User: What surface of the target does this minibinder cover?

Reply: Its two helices lie across a mostly helical surface of a leucine-rich repeat and death domain-containing protein 1-like from Elasmobranchii, the sharks and rays. All structures and outcomes here are computed, with binding inferred from models rather than measured.

User: Here are the sequences.

Target: MKNMEKLIAAYNKINHLPKSLTELSKLKCINMRGNKLTSLPTDFGQLHALEEIDLKENPLVRPPMLVCDGGKYIEIEQYLKYAYARDKRFMDNVLLLVPKSIPADDFDHFCKKLHLPTAEINSLGKLRIPLEEKVNSALTWWQTHRVADREPAEATEELIRTLDRADLYNLASKIRSLRTCTQAIKL

Starting binder: SELRRIIKRLDTELEYLSFRLAKREQNGDGGDDEETEYMERRIRELAREILRLRREVEEQAQQ

The predicted pose of the binder on its target:
């Protein structure tokens, strides 16, 4: 299978591409027309031997279908690099913002919704350090234990949902708005 | 809901235009031509509409 040069799976019900796809370093042609793909994994951009690609008739959102319509792998690769860098930068900014924004009364509840162990929450609570540093420590634990293997956009979205679950609706809404504004201002 | 579907469509267009603009700037196509100005204006319009609709969704959820 690792010597495969063509993958033809048009008009099926495939909704994701497996991580093992990146092991096909000699793959030159992929036809996935007419499937149920909504996104491509970032590692798709590592298939540097690709010459022919057909992703038409999929409900793609990431990349947007217009990136994929030309059938040019280089356009898809450029998009995936762009999106990863932008999403990583945004996640880093959110990780600076959230510790400054968690009210003291919400710290334990927020940590529980991050799924920190009770022992870790109690240990942080006993420390005589600023609240911001406690939240930073909680987020660092969460990054390494809950979302370490997630792409930045997915980790950011999970953090936003965690804020909603912790009843921090205004902060969650603010971050969603910043994400949209950052795309418009970029710049 | 229909509002969330509309937001998703606008978000997809915003994503595409943001990528196109970034690619043009990487290629040195300049920031002063009419096409770049159009994309920047459209991006701002999309962002404003997304924010407006998202606020409406949030207001409906509070009822």

Each step edits the best binder so far, the reference. What do T12R and F19L do?

Reply: In the binder's first helix, Thr12 rests on target Pro64, and Phe19 on target Val67, Gln78, Tyr79 and Tyr82. The pair is predicted to destabilize the complex greatly. No reliable binding position emerges, so neither edit can be singled out.

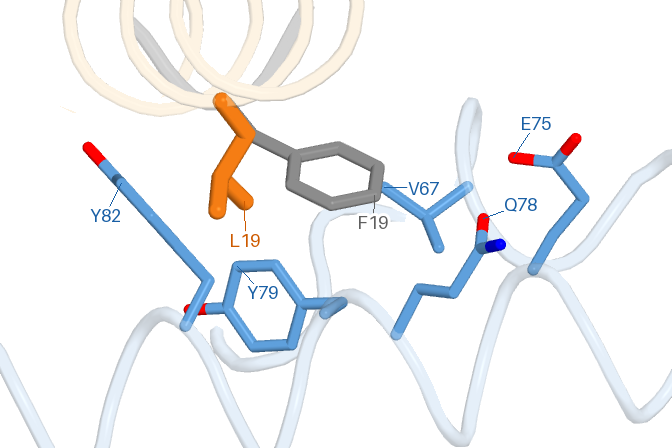
F19L overlaid on the earlier pose near target Val67, Tyr79 and Tyr82, with the old side chain gray, the new orange and the target blue. The close-ups each come from a single predicted structure, whose polar contacts are dashed; the text counts only contacts that most of the models share.

User: What about T12Y with E15Q?

Reply: Thr12's neighbor Glu15 touches target Pro64, hydrogen-bonds to Tyr79 and Gln183, and forms a salt bridge with Arg86. The modelled interaction gets much weaker. Tyr12 still meets Pro64, and Gln15 hydrogen-bonds to Tyr79 and Arg86, but a neutral amide cannot supply the charge pairing, which may matter.

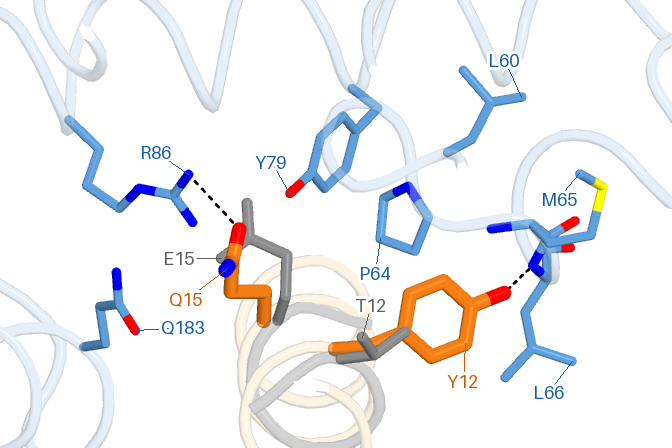
E15Q and T12Y near target Pro64, Tyr79 and Arg86.

User: And K8R with E15R?

Reply: Binder Lys8 only grazes target Val61, while Glu15 pairs with target Arg86. These edits are expected to hurt. Arg8 finds no lasting partner, and Arg15 touches target Gln183 but sits near Arg179, probably trading attraction for repulsion.

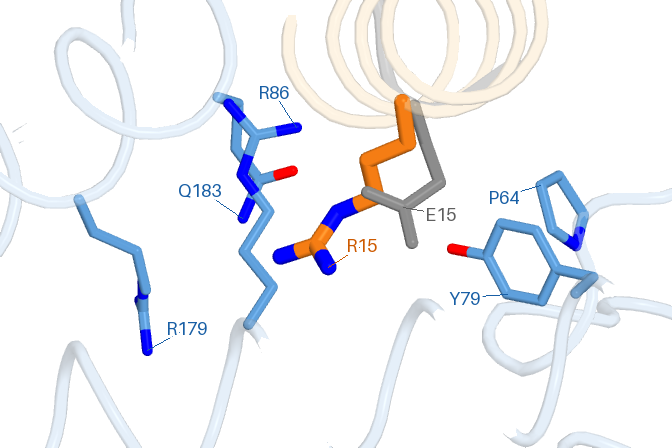
E15R near target Arg86, Arg179 and Gln183.

User: How do E15S and R54F fare?

Reply: Glu15 holds that salt bridge, and Arg54, in the binder's second helix, lies against target Arg176 and hydrogen-bonds to Thr180. The result is computed to be strongly unfavorable. The binder docks differently, with Ser15 at target Thr180, Cys181 and Thr182, and Phe54 at Lys81, Tyr82 and Ala85. Losing polar anchors on both helices may explain the move.

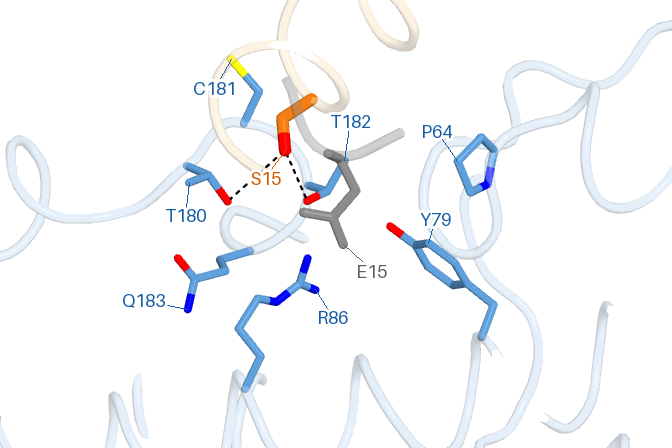
E15S with target Arg86, Thr180, Cys181 and Thr182.

User: What happens with R54Q and Q62R?

Reply: Arg54 contacts target Arg176 and Thr180, while Gln62, near the binder's end, has no regular partner. The modelled interaction gets stronger, and both edits enter the reference. Gln54 stays against Arg176, Arg62 brushes target Tyr169 and Asn170, and binder Glu58 gains a salt bridge with Arg176. Removing a positive charge beside Arg176 plausibly favors that pairing, though neither edit is tested alone.

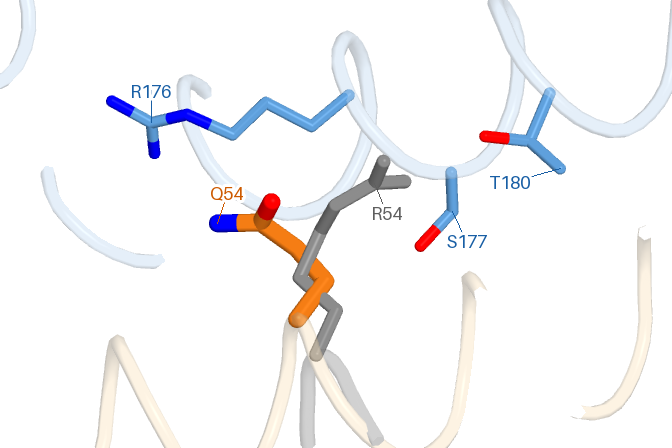
R54Q near target Arg176, Ser177 and Thr180.

User: What of E15M with R62N?

Reply: Glu15 now hydrogen-bonds to target Tyr79 and pairs with the target's own Arg62, though near the like-charged Asp87. Binder Arg62 skims Tyr169 and Asn170. This variant is inferior by the score. The pose shifts, Met15 settles against target Arg86, Arg89, Phe90 and Thr182, and Asn62 makes no lasting contact. Nonpolar packing seems a poor substitute for the acid.

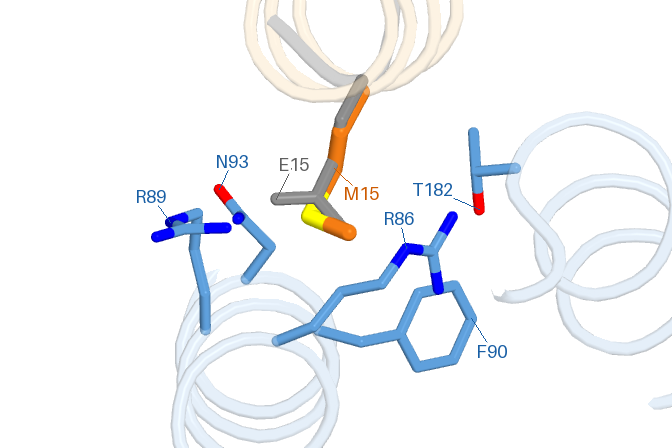
E15M, with the old binder overlaid on the new pose, near target Arg86, Arg89 and Phe90.

User: And L14M with E58K?

Reply: Binder Leu14 leans on target Gln183, and Glu58 hydrogen-bonds to Ser173 besides pairing with Arg176. The edits are expected to hurt badly. Met14 adds contact with target Thr180 and Lys58 hydrogen-bonds to Asn170, but the salt bridge is gone, a likely cost of reversing the charge.

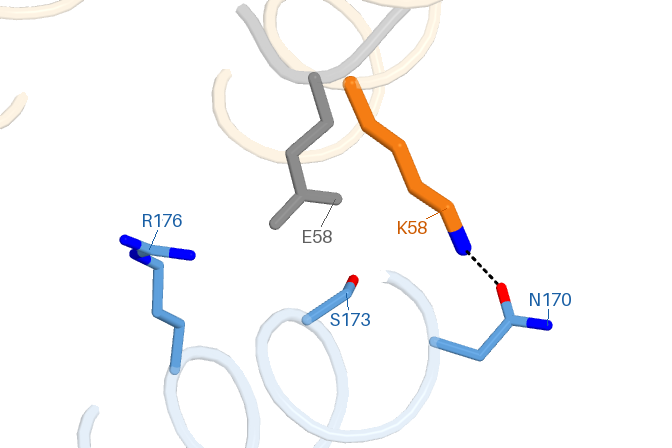
E58K near target Asn170, Ser173 and Arg176.

User: Suppose E58K comes with R44E instead?

Reply: Binder Arg44, in the second helix, has no consistent target contact, and Glu58 engages Ser173 and Arg176. This combination is predicted to destabilize the complex sharply. Glu44 finds no partner, and Lys58 again reaches Asn170. The repeated loss of the salt bridge casts suspicion on position 58.

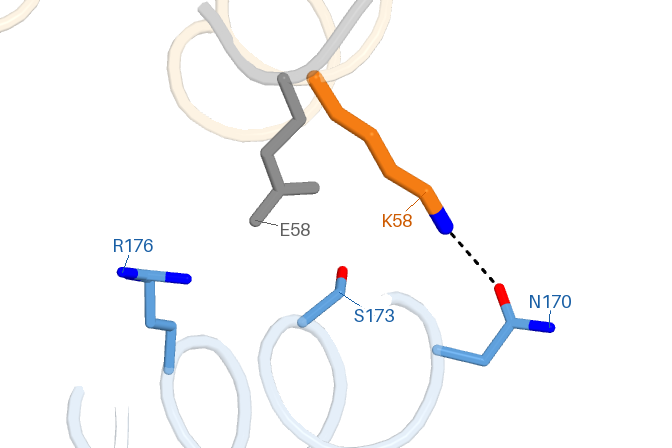
E58K beside target Asn170, Ser173 and Arg176.

User: What do F19M and E40Y do?

Reply: Phe19 nestles against target Gln78, Tyr79 and Tyr82, while binder Glu40 has no steady partner. The change is computed to be highly unfavorable. The binder cannot be placed with confidence, perhaps because flexible methionine fits the tyrosines less well than a flat ring does.

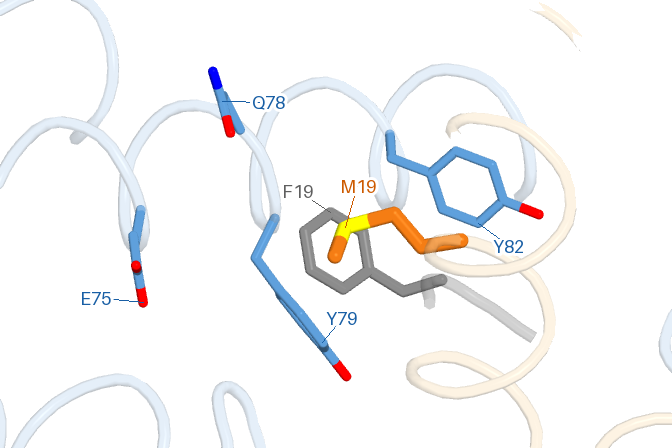
F19M near target Gln78, Tyr79 and Tyr82.

User: How about T12D and L21I?

Reply: Thr12 sits on target Val61 and Pro64, and binder Leu21 just reaches Leu187. The modelled interaction weakens. Ile21 gains packing on Leu187, but Asp12 keeps only Pro64. A charge may suit that nonpolar loop poorly.

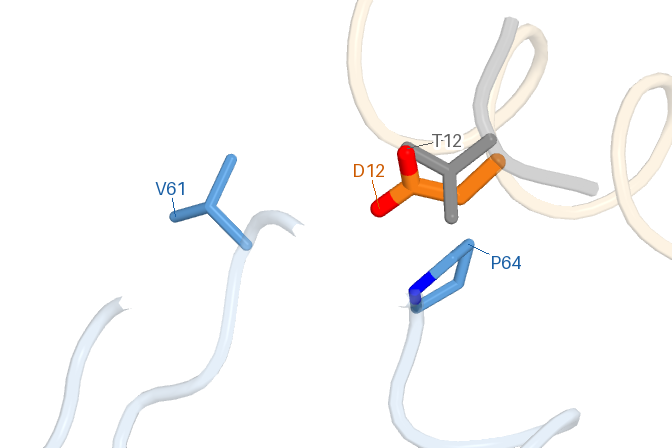
T12D near target Val61 and Pro64.

User: And R44E with E58Q?

Reply: Arg44 lacks a stable contact, whereas Glu58 meets target Ser173 and Arg176. The variant is far inferior by the score. Gln58 preserves the Ser173 hydrogen bond without the salt bridge, suggesting that the charge itself counts, although Glu44, still without a partner, could contribute.

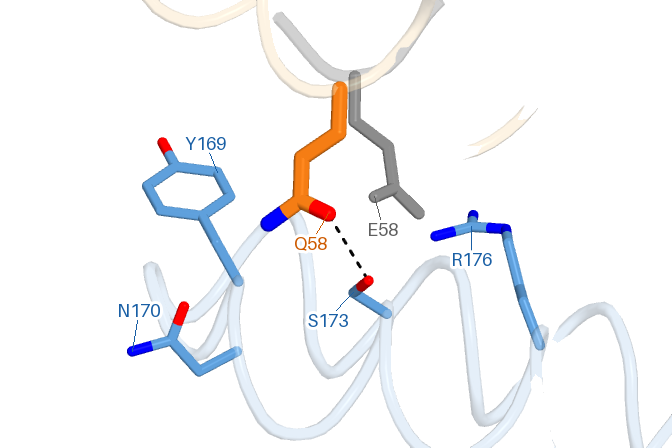
E58Q near target Ser173 and Arg176.

User: What comes of D11E with F19L?

Reply: Binder Asp11 brushes target Gln183, and Phe19 contacts Gln78, Tyr79 and Tyr82. The pair is expected to hurt. Glu11 loses its light contact, and Leu19 keeps the tyrosines but not Gln78, so it probably covers this patch less fully.

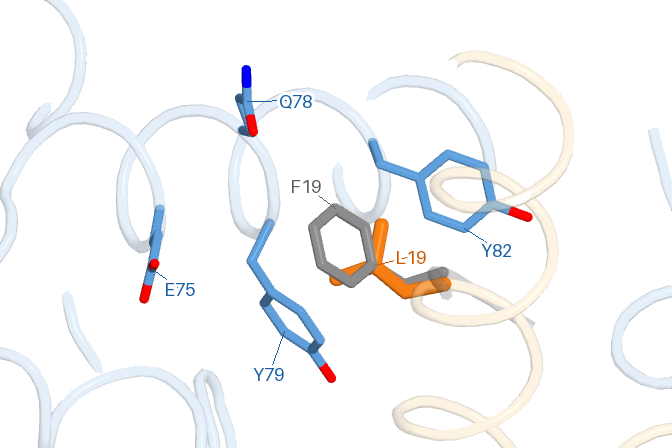
F19L near target Gln78, Tyr79 and Tyr82.

User: What about L14V and L21A?

Reply: Leu14 rests on target Gln183, and Leu21 lightly touches Leu187. Shortening both is computed to be unfavorable. Val14 still meets Gln183, while Ala21 loses Leu187. Such small contact changes do not clearly explain the result.

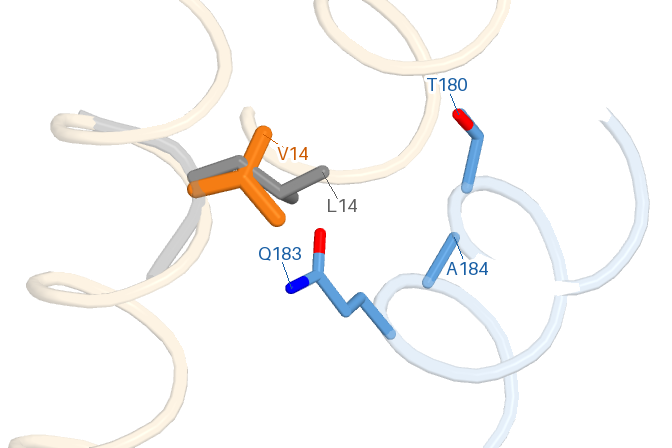
L14V near target Thr180, Gln183 and Ala184.

User: And E15D with A22H?

Reply: Glu15 contacts target Tyr79 and Arg62, near Asp87, and binder Ala22 lies against Tyr82. The edits are predicted to stabilize the complex, and both join the reference. Asp15 keeps the Tyr79 hydrogen bond, packs against Pro64 and pairs with Arg86. His22 stays on Tyr82, and binder Phe19 regains Val67. The shorter acid may avoid Asp87, and histidine offers Tyr82 a ring, but their contributions cannot be separated.

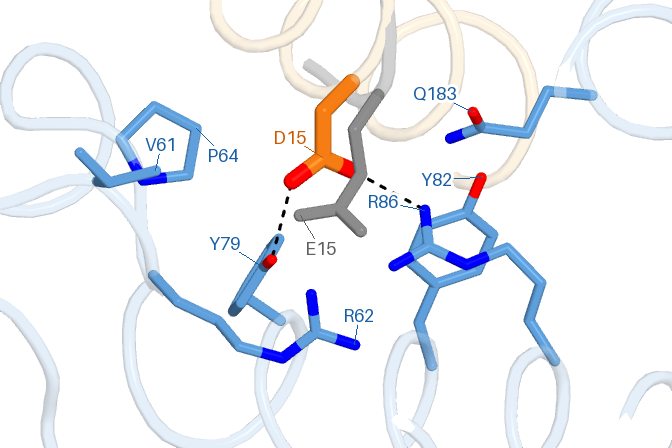
E15D near target Arg62, Pro64, Tyr79 and Arg86.

User: What do S18Y and F19I do?

Reply: Binder Ser18 grazes target Tyr82 and Gln183, and Phe19 spans Val67, Gln78, Tyr79 and Tyr82. The modelled interaction becomes far weaker, and no dependable pose is found. A bulky Tyr18 might crowd the interface, and Ile19 lacks the ring.

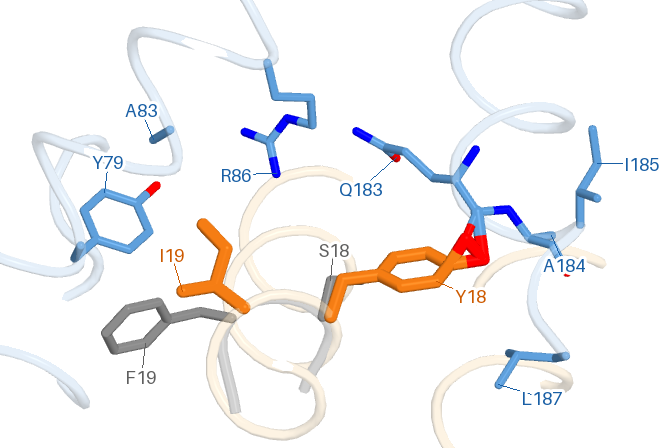
F19I and S18Y near target Tyr79, Arg86 and Gln183.

User: Which design is best overall?

Reply: The one carrying E15D, A22H, R54Q and Q62R is superior to the start by the score, with a confidently predicted interface.

Final binder: SELRRIIKRLDTELDYLSFRLHKREQNGDGGDDEETEYMERRIRELAREILRLQREVEEQARQ

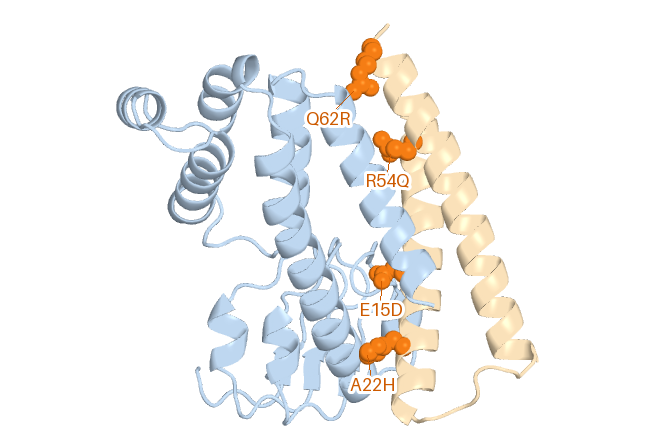
The final complex, with the target pale blue, the binder pale orange and the changed side chains as orange spheres.

User: So what does this target want from a binder?

Reply: The predictions favor two acids flanking the interface: binder Asp15 facing target Tyr79 and Arg86, and Glu58 facing Ser173 and Arg176. They also favor aromatic Phe19 against the target's tyrosines, with His22 on Tyr82, neutral Gln54 beside Arg176 and Arg62 at Tyr169.

In the final model, binder Thr12 and Tyr16 cover the target's Pro64 region, Lys23 pairs with Glu75, and nonpolar Ile43, Ile50 and Leu51 lie along the helix bearing Ser177, Thr180 and Ala184.

The predictions argue against removing or reversing either acid's charge, replacing Phe19 with an aliphatic side chain, or putting charge or bulk at binder position 12. Since edits always come in pairs, each preference remains an inference.